Interviewer: The target is a bacterial superoxide dismutase: MKHELMKLPYAIDALAPCMSQETLEFHHGKHHQTYVNNLNNLIPGTEFENLSLEDIVKKSSGGIFNNAAQVFNHDFFFSGLTPNQGAIPASVEAALTKAFGSVEKFKEEFTAKAIGQFGSGWAWLVKDASGDLKIVTTSNAGCPITEGLTPVLTCDVWEHAYYIDVRNARPKFLENFWQLVNWDFVAKNLG

The starting minibinder is: QTYIIDLEGKSLVEEYEAFEDFFDEYFEELKNEDDEYEDITQEDVNQIQSILHQKSTRPEDEDEEVIYEDNLEEAISEYYQWLKENQ

Predicted structure:
């Protein structure tokens, strides 16, 4: 099976000024593409050759895991952004209020976790096997589906995700991120 | 020891690539000189770079250089302490 770089669901300049065209060219066009290329180079002749991306992430280790998980994480991240952010669906607002007390408290907690992620990694809104929502972080390529968690929203906090737009100011990146969240994608993932 | 990265005239992509090049060269040399670091991975290098930059107070509006001194060794120590605590 040959994995492909996802098409961005928006024009390369559509997320500006919150996320520049240059950032997307670098982040999607170079980094995400490289993970796809590496994955495709590593899996021929292995037990992973014909598995889905999710199955590879759940079952692999080492370099295959690192590249497969980063392909998955970046697919999820870019799918969760939109140039045309609408109102938060009532179902999403209700779920976040139940879990965190309010949408604003959810955003505050998620932001704190993302900023506080030690080094490069990811912040996630996930749903556990009981259907409960929580916020987790993962280091490097770490991905919550390896723990049986269902991803709902993610934010990439690798330095390459934000350096071009905001240098080392991860808090500014998160301020921009909240203007880009595709709440319909979140609603879909909640189920 | 003091390390200087010249940023003058670089785009932000070129600045970031200069950091990556510096860290790749630094840790390649360290792996060859010190058995303690012979197993350092690219993920480790990326984490140390990120930790160092998270602590930086670099002025945003100056066309300048980046200088690493004791803070590079501190970031390395902090990273390996974090690894011990999270094993």
């Amino acid at each position: 099976m040959k994995h492909e770089l996802m098409k961005l669901p928006y024009a390369i300049d559509a997320l500006a000024p919150c996320m520049s065209q240059e950032t997307l060219e670098f982040h999607h066009g170079k980094h995400h593409q490289t993970y796809v290329n590496n994955l495709n180079n590593l899996i021929p002749g292995t037990e992973f050759e014909n598995l889905s991306l999710e199955d590879i992430v759940k079952k692999s280790s080492g370099g295959i895991f690192n590249n497969a998980a980063q392909v998955f994480n970046h697919d999820f991240f870019f799918s969760g952004l939109t140039p045309n952010q609408g109102a938060i669906p009532a179902s999403v607002e209700a779920a976040l209020t139940k879990a965190f007390g309010s949408v604003e408290k959810f955003k505050e907690e998620f932001t704190a976790k993302a900023i506080g992620q030690f080094g490069s990694g990811w912040a996630w809104l996930v749903k556990d096997a009981s259907g409960d929502l929580k916020i987790v972080t993962t280091s490097n390529a770490g991905c919550p589906i390896t723990e049986g968690l269902t991803p709902v929203l993610t934010c990439d906090v690798w330095e390459h995700a934000y350096y071009i737009d905001v240098r080392n100011a991860r808090p500014k990146f998160l301020e921009n991120f909240w203007q880009l969240v595709n709440w319909d994608f979140v609603a879909k993932n909640l189920g | 020891q003091t390390y200087i990265i010249d940023l003058e005239g670089k785009s932000l992509v070129e600045e970031y690539e200069a950091f990556e090049d510096f860290f790749d060269e630094y840790f390649e040399e360290l792996k060859n000189e010190d058995d303690e670091y012979e197993d350092i991975t690219q993920e480790d290098v990326n984490q140390i770079q990120s930790i160092l930059h998270q602590k930086s107070t670099r002025p945003e509006d100056e066309d300048e250089e980046v200088i690493y001194e004791d803070n590079l060794e501190e970031a390395i120590s902090e990273y390996y302490q974090w690894l011990k605590e999270n094993q």

Designer: The structures and the changes in binding discussed here are all computed predictions, not measurements.

Interviewer: The first variant is p.Asn46Glu, in the binder's second helix, where the asparagine rests against the target's Trp158. What happens?

Designer: It is predicted to boost binding and becomes the running best. Glu46 keeps the Trp158 contact. Elsewhere, binder Glu43 gains a hydrogen bond to target Gln70, while binder Ser50 loses touch with target Gly119. The longer, acidic side chain may suit this site, though its own contacts don't explain the gain.

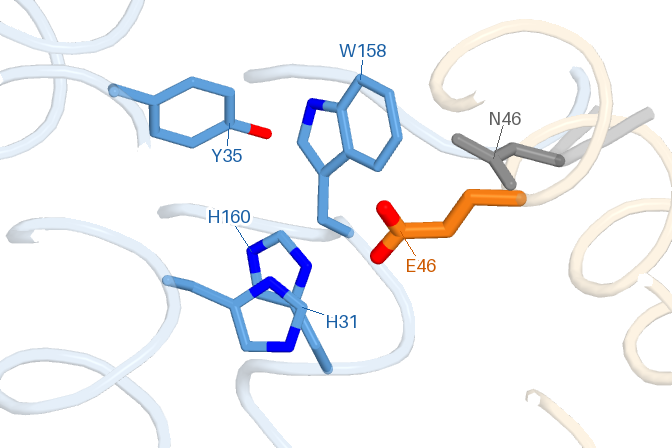
The change p.Asn46Glu near target His31, Tyr35, Trp158 and His160, with the old side chain gray, the new one orange and target residues blue. Only one of the repeated predictions is pictured each time, with dashes for its possible hydrogen bonds; the text counts only contacts that most of the models share.

Interviewer: In the first helix, Glu15 lies against the target's Tyr163, hydrogen-bonds to it and forms a salt bridge with its Arg167. What about p.Glu15Pro?

Designer: Predicted binding falls sharply, and the binder has no reliable placement. Proline cannot make those polar bonds, and it lacks the backbone hydrogen a helix needs, so it probably harms both interface and fold.

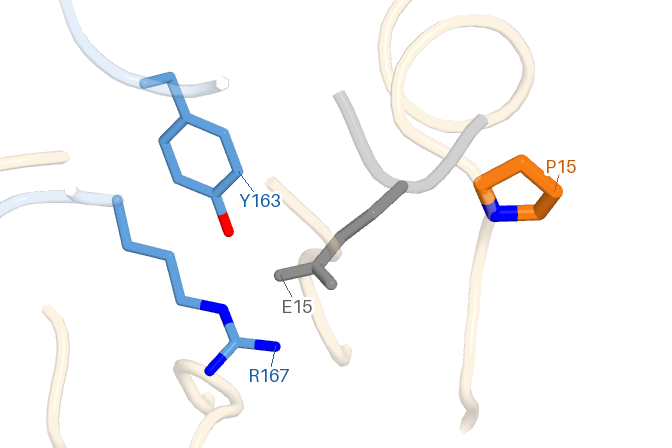
The change p.Glu15Pro, overlaid on the earlier pose, with target Tyr163 and Arg167.

Interviewer: And p.Val13Leu, on the same helix? The valine touches target Ile164.

Designer: This variant is predicted to bind more tightly and takes over as the running best. Leu13 meets both Ile164 and Phe26, a hydrophobic patch on the target. The added reach could help, as could leucine's greater liking for helices.

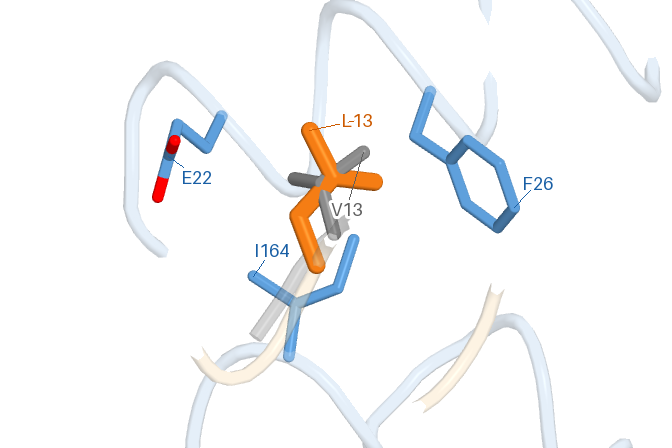
The change p.Val13Leu beside target Glu22, Phe26 and Ile164.

Interviewer: Pro59 sits in a binder loop and has no lasting contact with the target. How does p.Pro59Leu fare?

Designer: It is predicted to bind much more weakly, with no dependable bound structure. Contacts don't account for that. Proline's rigidity may hold the loop in a shape that presents its neighbours to the target.

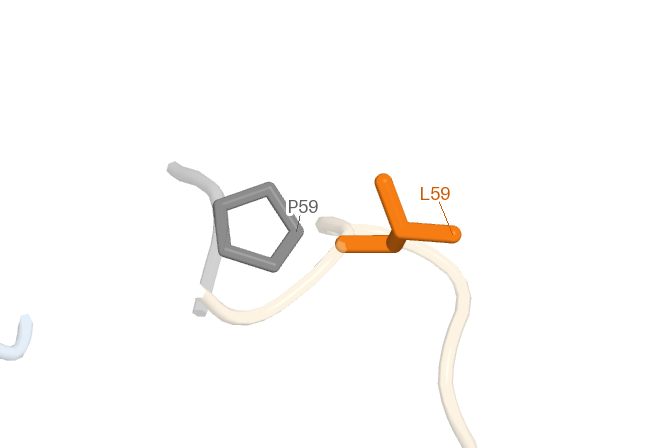
The change p.Pro59Leu, overlaid on the earlier pose, with no target residue near enough to draw.

Interviewer: Now take p.Glu43Phe, p.His53Gln and p.Trp82His together. On the second helix, Glu43 hydrogen-bonds to the target's Tyr35, Asn66 and Gln70 and leans on Tyr35 and Trp158. His53 touches and bonds to target Glu159, and its backbone bonds to target Asn168. Trp82, on the third helix, covers target Phe118 and Ser139.

Designer: Together they are predicted to diminish binding greatly, and the complex becomes uncertain. Phenylalanine cannot supply Glu43's hydrogen bonds, which makes it a suspect, but the blame can't be separated among the changes.

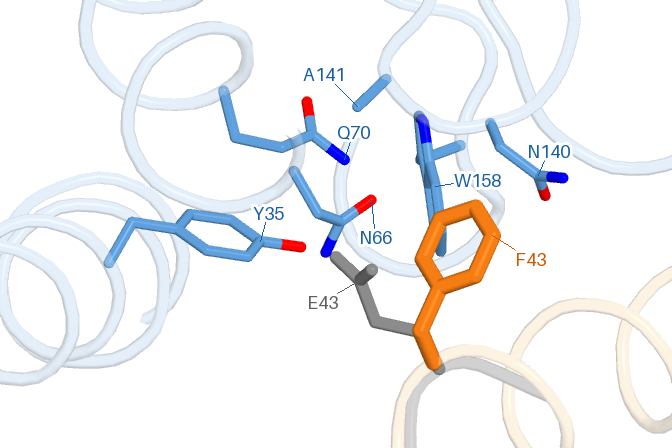
The change p.Glu43Phe, overlaid on the earlier pose, among target Tyr35, Asn66, Gln70 and Trp158.

Interviewer: Binder Leu13 contacts the target's Phe26 and Ile164. What does p.Leu13Ala do?

Designer: Predicted binding is about the same, so leucine stays. Ala13 still touches both residues, although binder Tyr16 and Glu78 slip off target Phe26 and Phe118, respectively. Since alanine matches leucine, bulk is unlikely to explain the earlier gain. Both suit a helix better than valine, which branches close to the backbone.

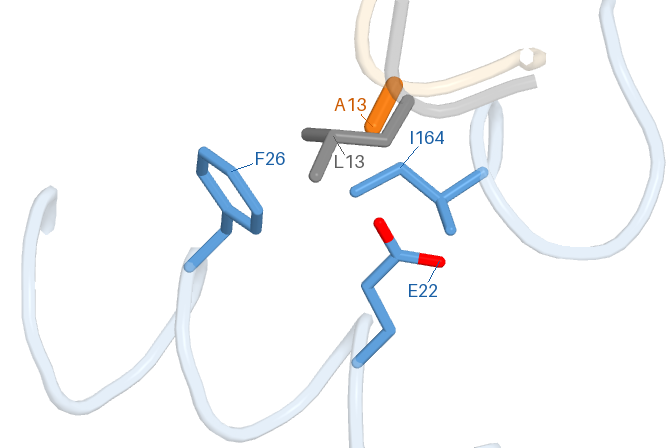
The change p.Leu13Ala beside target Glu22, Phe26 and Ile164.

Interviewer: Next door, Leu12 lies against target Ile164 and Arg167. And with p.Leu12Phe?

Designer: The prediction hardly moves, and the running best stands. Phe12 keeps those contacts and also reaches target Asp165. There seems to be room for a ring, but no reward for it.

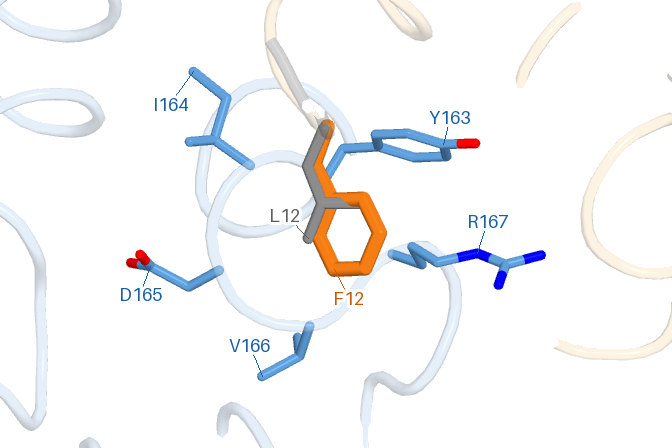
The change p.Leu12Phe near target Ile164, Asp165 and Arg167.

Interviewer: Consider p.Leu13Phe, p.Glu46Lys and p.Trp82Glu. Leu13 meets the target's Phe26 and Ile164, and Trp82 its Phe118 and Ser139. Glu46 rests on target Trp158 and, in the running best, hydrogen-bonds to target His160.

Designer: The combination is predicted to bind far more weakly, and no trustworthy pose emerges. Reversing the charge at 46, replacing a ring with an acid at 82 or crowding position 13 could each be responsible.

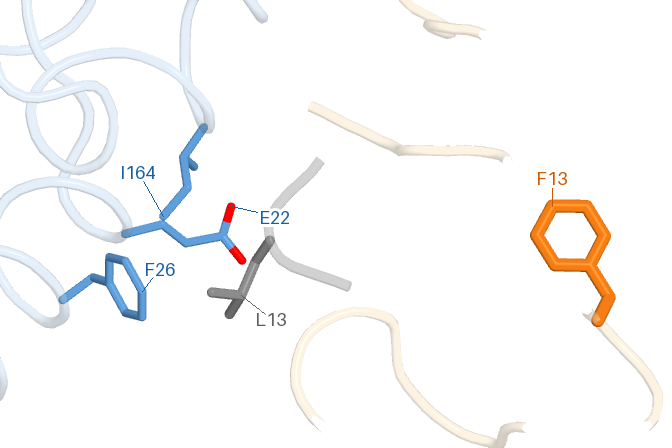
The change p.Leu13Phe, overlaid on the earlier pose, with target Glu22, Phe26 and Ile164.

Interviewer: What of p.Leu12Lys, p.Arg58Ala and p.Tyr79His? Leu12 touches target Ile164 and Arg167. Arg58, in the loop, sits near the like charge of that same arginine, and Tyr79, in the third helix, grazes target Asn140.

Designer: Predicted binding drops steeply, leaving the binder's position unresolved. Removing Arg58 might relieve repulsion, but Lys12 would bring another positive charge toward the target's Arg167. That is only a possibility, as none of these changes appears alone.

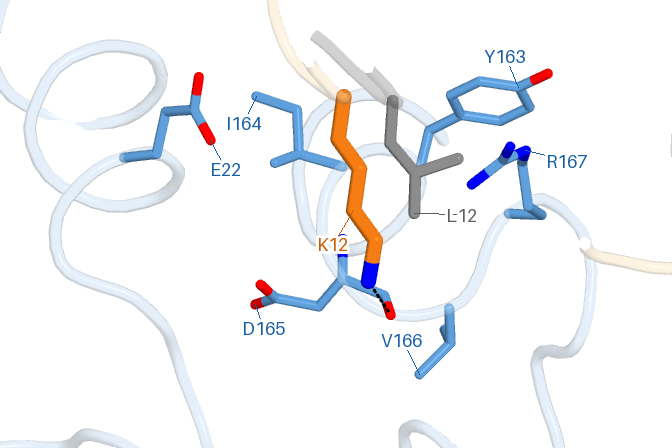
The change p.Leu12Lys near target Ile164, Asp165 and Arg167.

Interviewer: Asp61 is a loop residue with no persistent target contact. What follows from p.Asp61Gln?

Designer: A large predicted loss of binding, without a credible docked structure. No direct contact explains it. Aspartate may stabilise the loop, or its charge may complement the target's nearby Arg167.

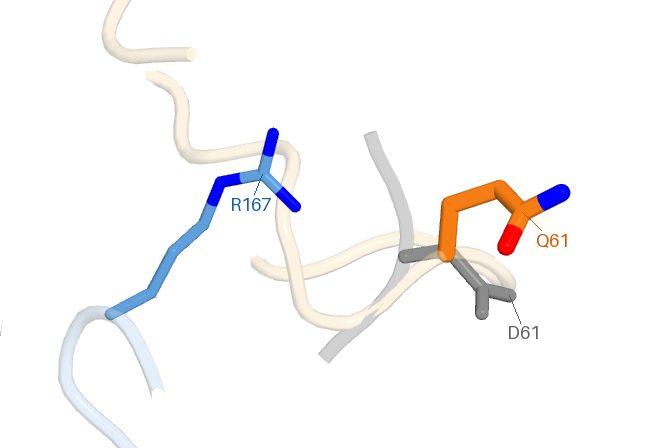
The change p.Asp61Gln, overlaid on the earlier pose, with target Arg167.

Interviewer: Another variant combines p.Leu12Ala, p.Glu43Asp and p.Trp82Phe. On the target, Leu12 touches Ile164 and Arg167, Glu43 bonds to Tyr35, Asn66 and Gln70 while resting on Tyr35 and Trp158, and Trp82 meets Phe118 and Ser139.

Designer: These are predicted to boost binding, and all three enter the running best. Each smaller side chain keeps its predecessor's contacts, though binder Glu78 eases off target Phe118. Keeping the nonpolar, acidic and aromatic character with less bulk may allow a neater fit, but no single change can take the credit.

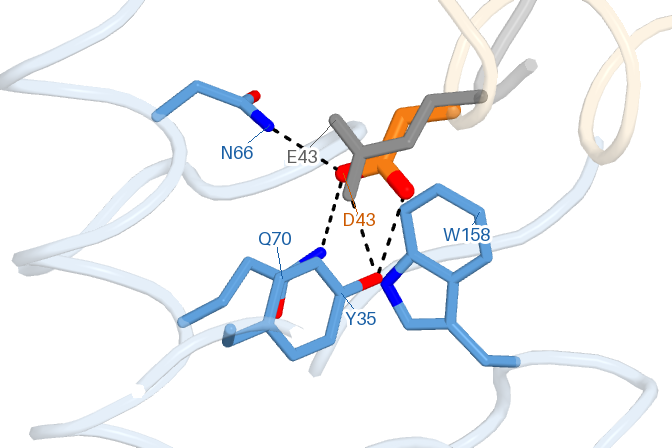
The change p.Glu43Asp among target Tyr35, Asn66, Gln70 and Trp158.

Interviewer: Ser50, on the second helix, hydrogen-bonds to target Ser120. How about p.Ser50Thr?

Designer: It is predicted to bind more weakly, so serine remains. Thr50 keeps the bond and adds contact with target Gly119 and Glu159, while binder Glu15 settles against target Tyr163. More contact need not help: the extra methyl may be slightly awkward in this space or in the helix.

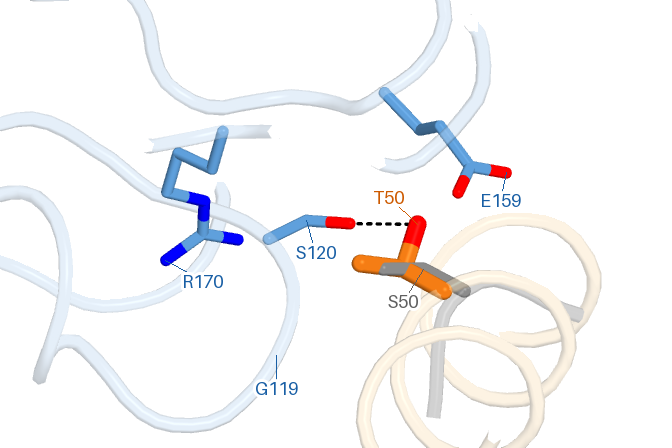
The change p.Ser50Thr with target Gly119, Ser120 and Glu159.

Interviewer: Suppose p.Ser50Thr comes with p.Tyr68Thr and p.Tyr80Phe. Ser50 has its bond to target Ser120, while Tyr68, in a strand, and Tyr80, in the third helix, make no regular target contact.

Designer: Predicted binding is level with the running best, which is kept. Thr50 makes the same contacts as it does alone, the other two stay off the target, and binder Arg58 loses a hydrogen bond to target Tyr163. One or both tyrosine changes apparently offset threonine's cost, perhaps through the binder's fold.

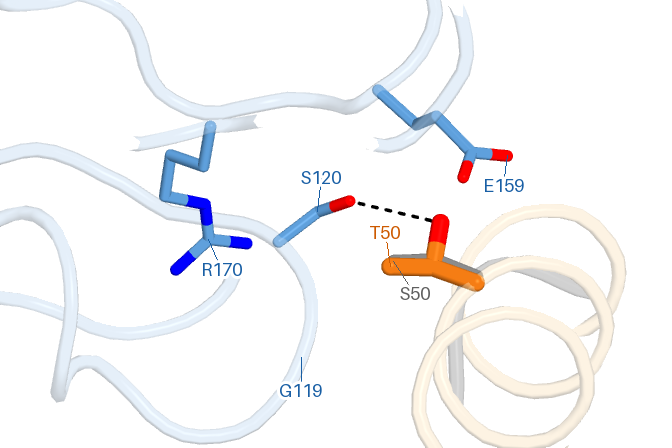
The change p.Ser50Thr in this combination, with target Gly119, Ser120 and Glu159.

Interviewer: Glu78, in the third helix, only brushes target Phe118. What is the result of p.Glu78Ala?

Designer: It is predicted to diminish binding and is dropped. Ala78 has no stable target contact, and other contacts shift. Binder Glu15, Gln47 and Lys55 gain interactions with target Tyr163, Ser139 and Phe118, respectively, while binder Phe19 and Phe82 part from target Tyr163 and Ser139. Glu78 may help position the helices, though the contacts leave that open.

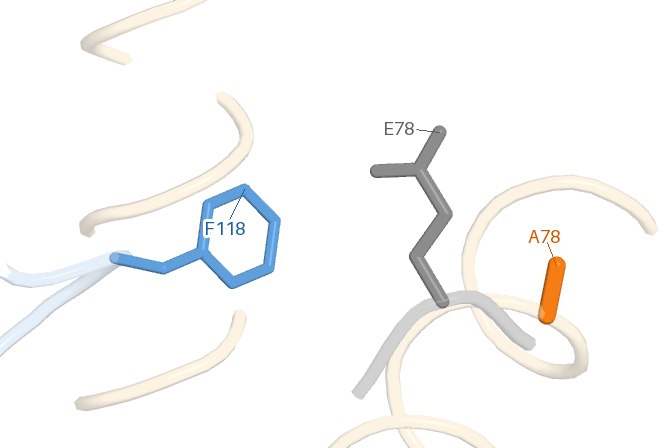
The change p.Glu78Ala beside target Phe118.

Interviewer: And p.Thr57Gly, at a loop position with no consistent target contact?

Designer: Binding is predicted to stay much as it is, and threonine is retained. Gly57 skims target Asn168. Binder Gln54 gains a hydrogen bond to the backbone of target Gln117, while the backbone of binder His53 loses its bond to Asn168. Those shifts may cancel.

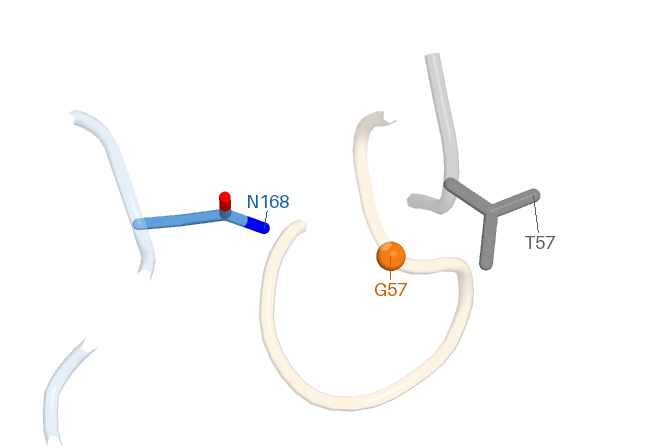
The change p.Thr57Gly beside target Asn168.

Interviewer: Binder Asp43 hydrogen-bonds to the target's Tyr35, Asn66 and Gln70 and nestles against Tyr35 and Trp158. What does p.Asp43Thr bring?

Designer: Weaker predicted binding, so aspartate stays. Thr43 gives up that network and touches only target Asn140, and binder Gln54 loses its bond to the backbone of target Gly119. A carboxylate, whether from aspartate or glutamate, seems able to serve these hydrogen-bond donors as a short hydroxyl side chain cannot.

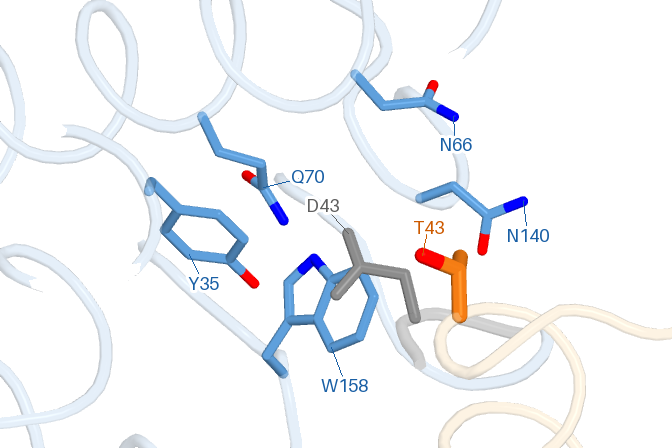
The change p.Asp43Thr among target Tyr35, Asn66, Gln70, Asn140 and Trp158.

Interviewer: Gln49, on the second helix, makes glancing contact with target Glu159. What about p.Gln49Met?

Designer: There is no appreciable change in predicted binding, and glutamine is kept. Met49 is just as marginal against Glu159, and binder Arg58 is no longer close to target Arg167. This position probably contributes little.

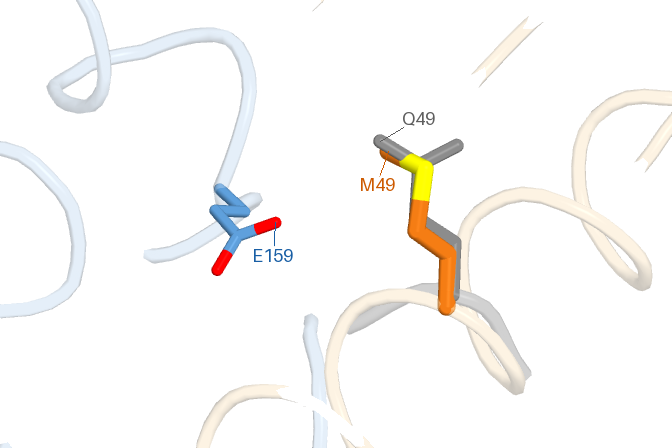
The change p.Gln49Met beside target Glu159.

Interviewer: Which design comes out best overall?

Designer: The one carrying p.Leu12Ala, p.Val13Leu, p.Glu43Asp, p.Asn46Glu and p.Trp82Phe. It is predicted to bind far more tightly than the starting design, with a confidently modelled interface.

Its sequence is: QTYIIDLEGKSALEEYEAFEDFFDEYFEELKNEDDEYEDITQDDVEQIQSILHQKSTRPEDEDEEVIYEDNLEEAISEYYQFLKENQ

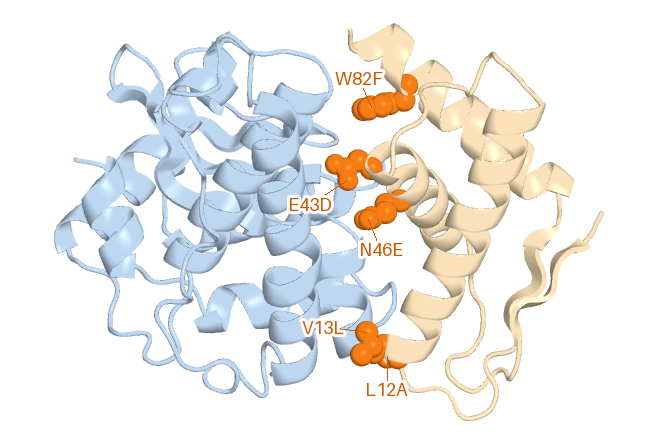
The final complex, with the target pale blue, the binder pale orange and side chains that differ from the start as orange spheres.

Interviewer: So what does this target want from a binder?

Designer: The predictions favor a first helix that lays nonpolar side chains on the target's Phe26, Tyr163 and Ile164. That means a helix-friendly leucine or alanine at 13 and room for various sizes at 12, backed by Tyr16 and Phe19, which are never varied. Around them, binder Glu15 and Glu60 pair with target Arg167, and binder Glu20 with target Lys30.

On the second helix, they favor a carboxylate at 43 for the target's Tyr35, Asn66 and Gln70, glutamate at 46 for its Trp158 and His160, and a small serine at 50 for its Ser120. Binder Gln47, His53 and Gln54 add hydrogen bonds to target Asn140, Glu159 and Gly119, respectively. The target's Phe118 takes hydrophobic cover from binder Ile51 and an aromatic ring at 82.

They disfavor proline at 15, threonine at 43 and threonine alone at 50. Lysine at 12 or 46 is suspect, though seen only in combinations. They also favor keeping Pro59, Asp61 and Glu78, whose replacement lowers predicted binding even though they have little or no contact with the target.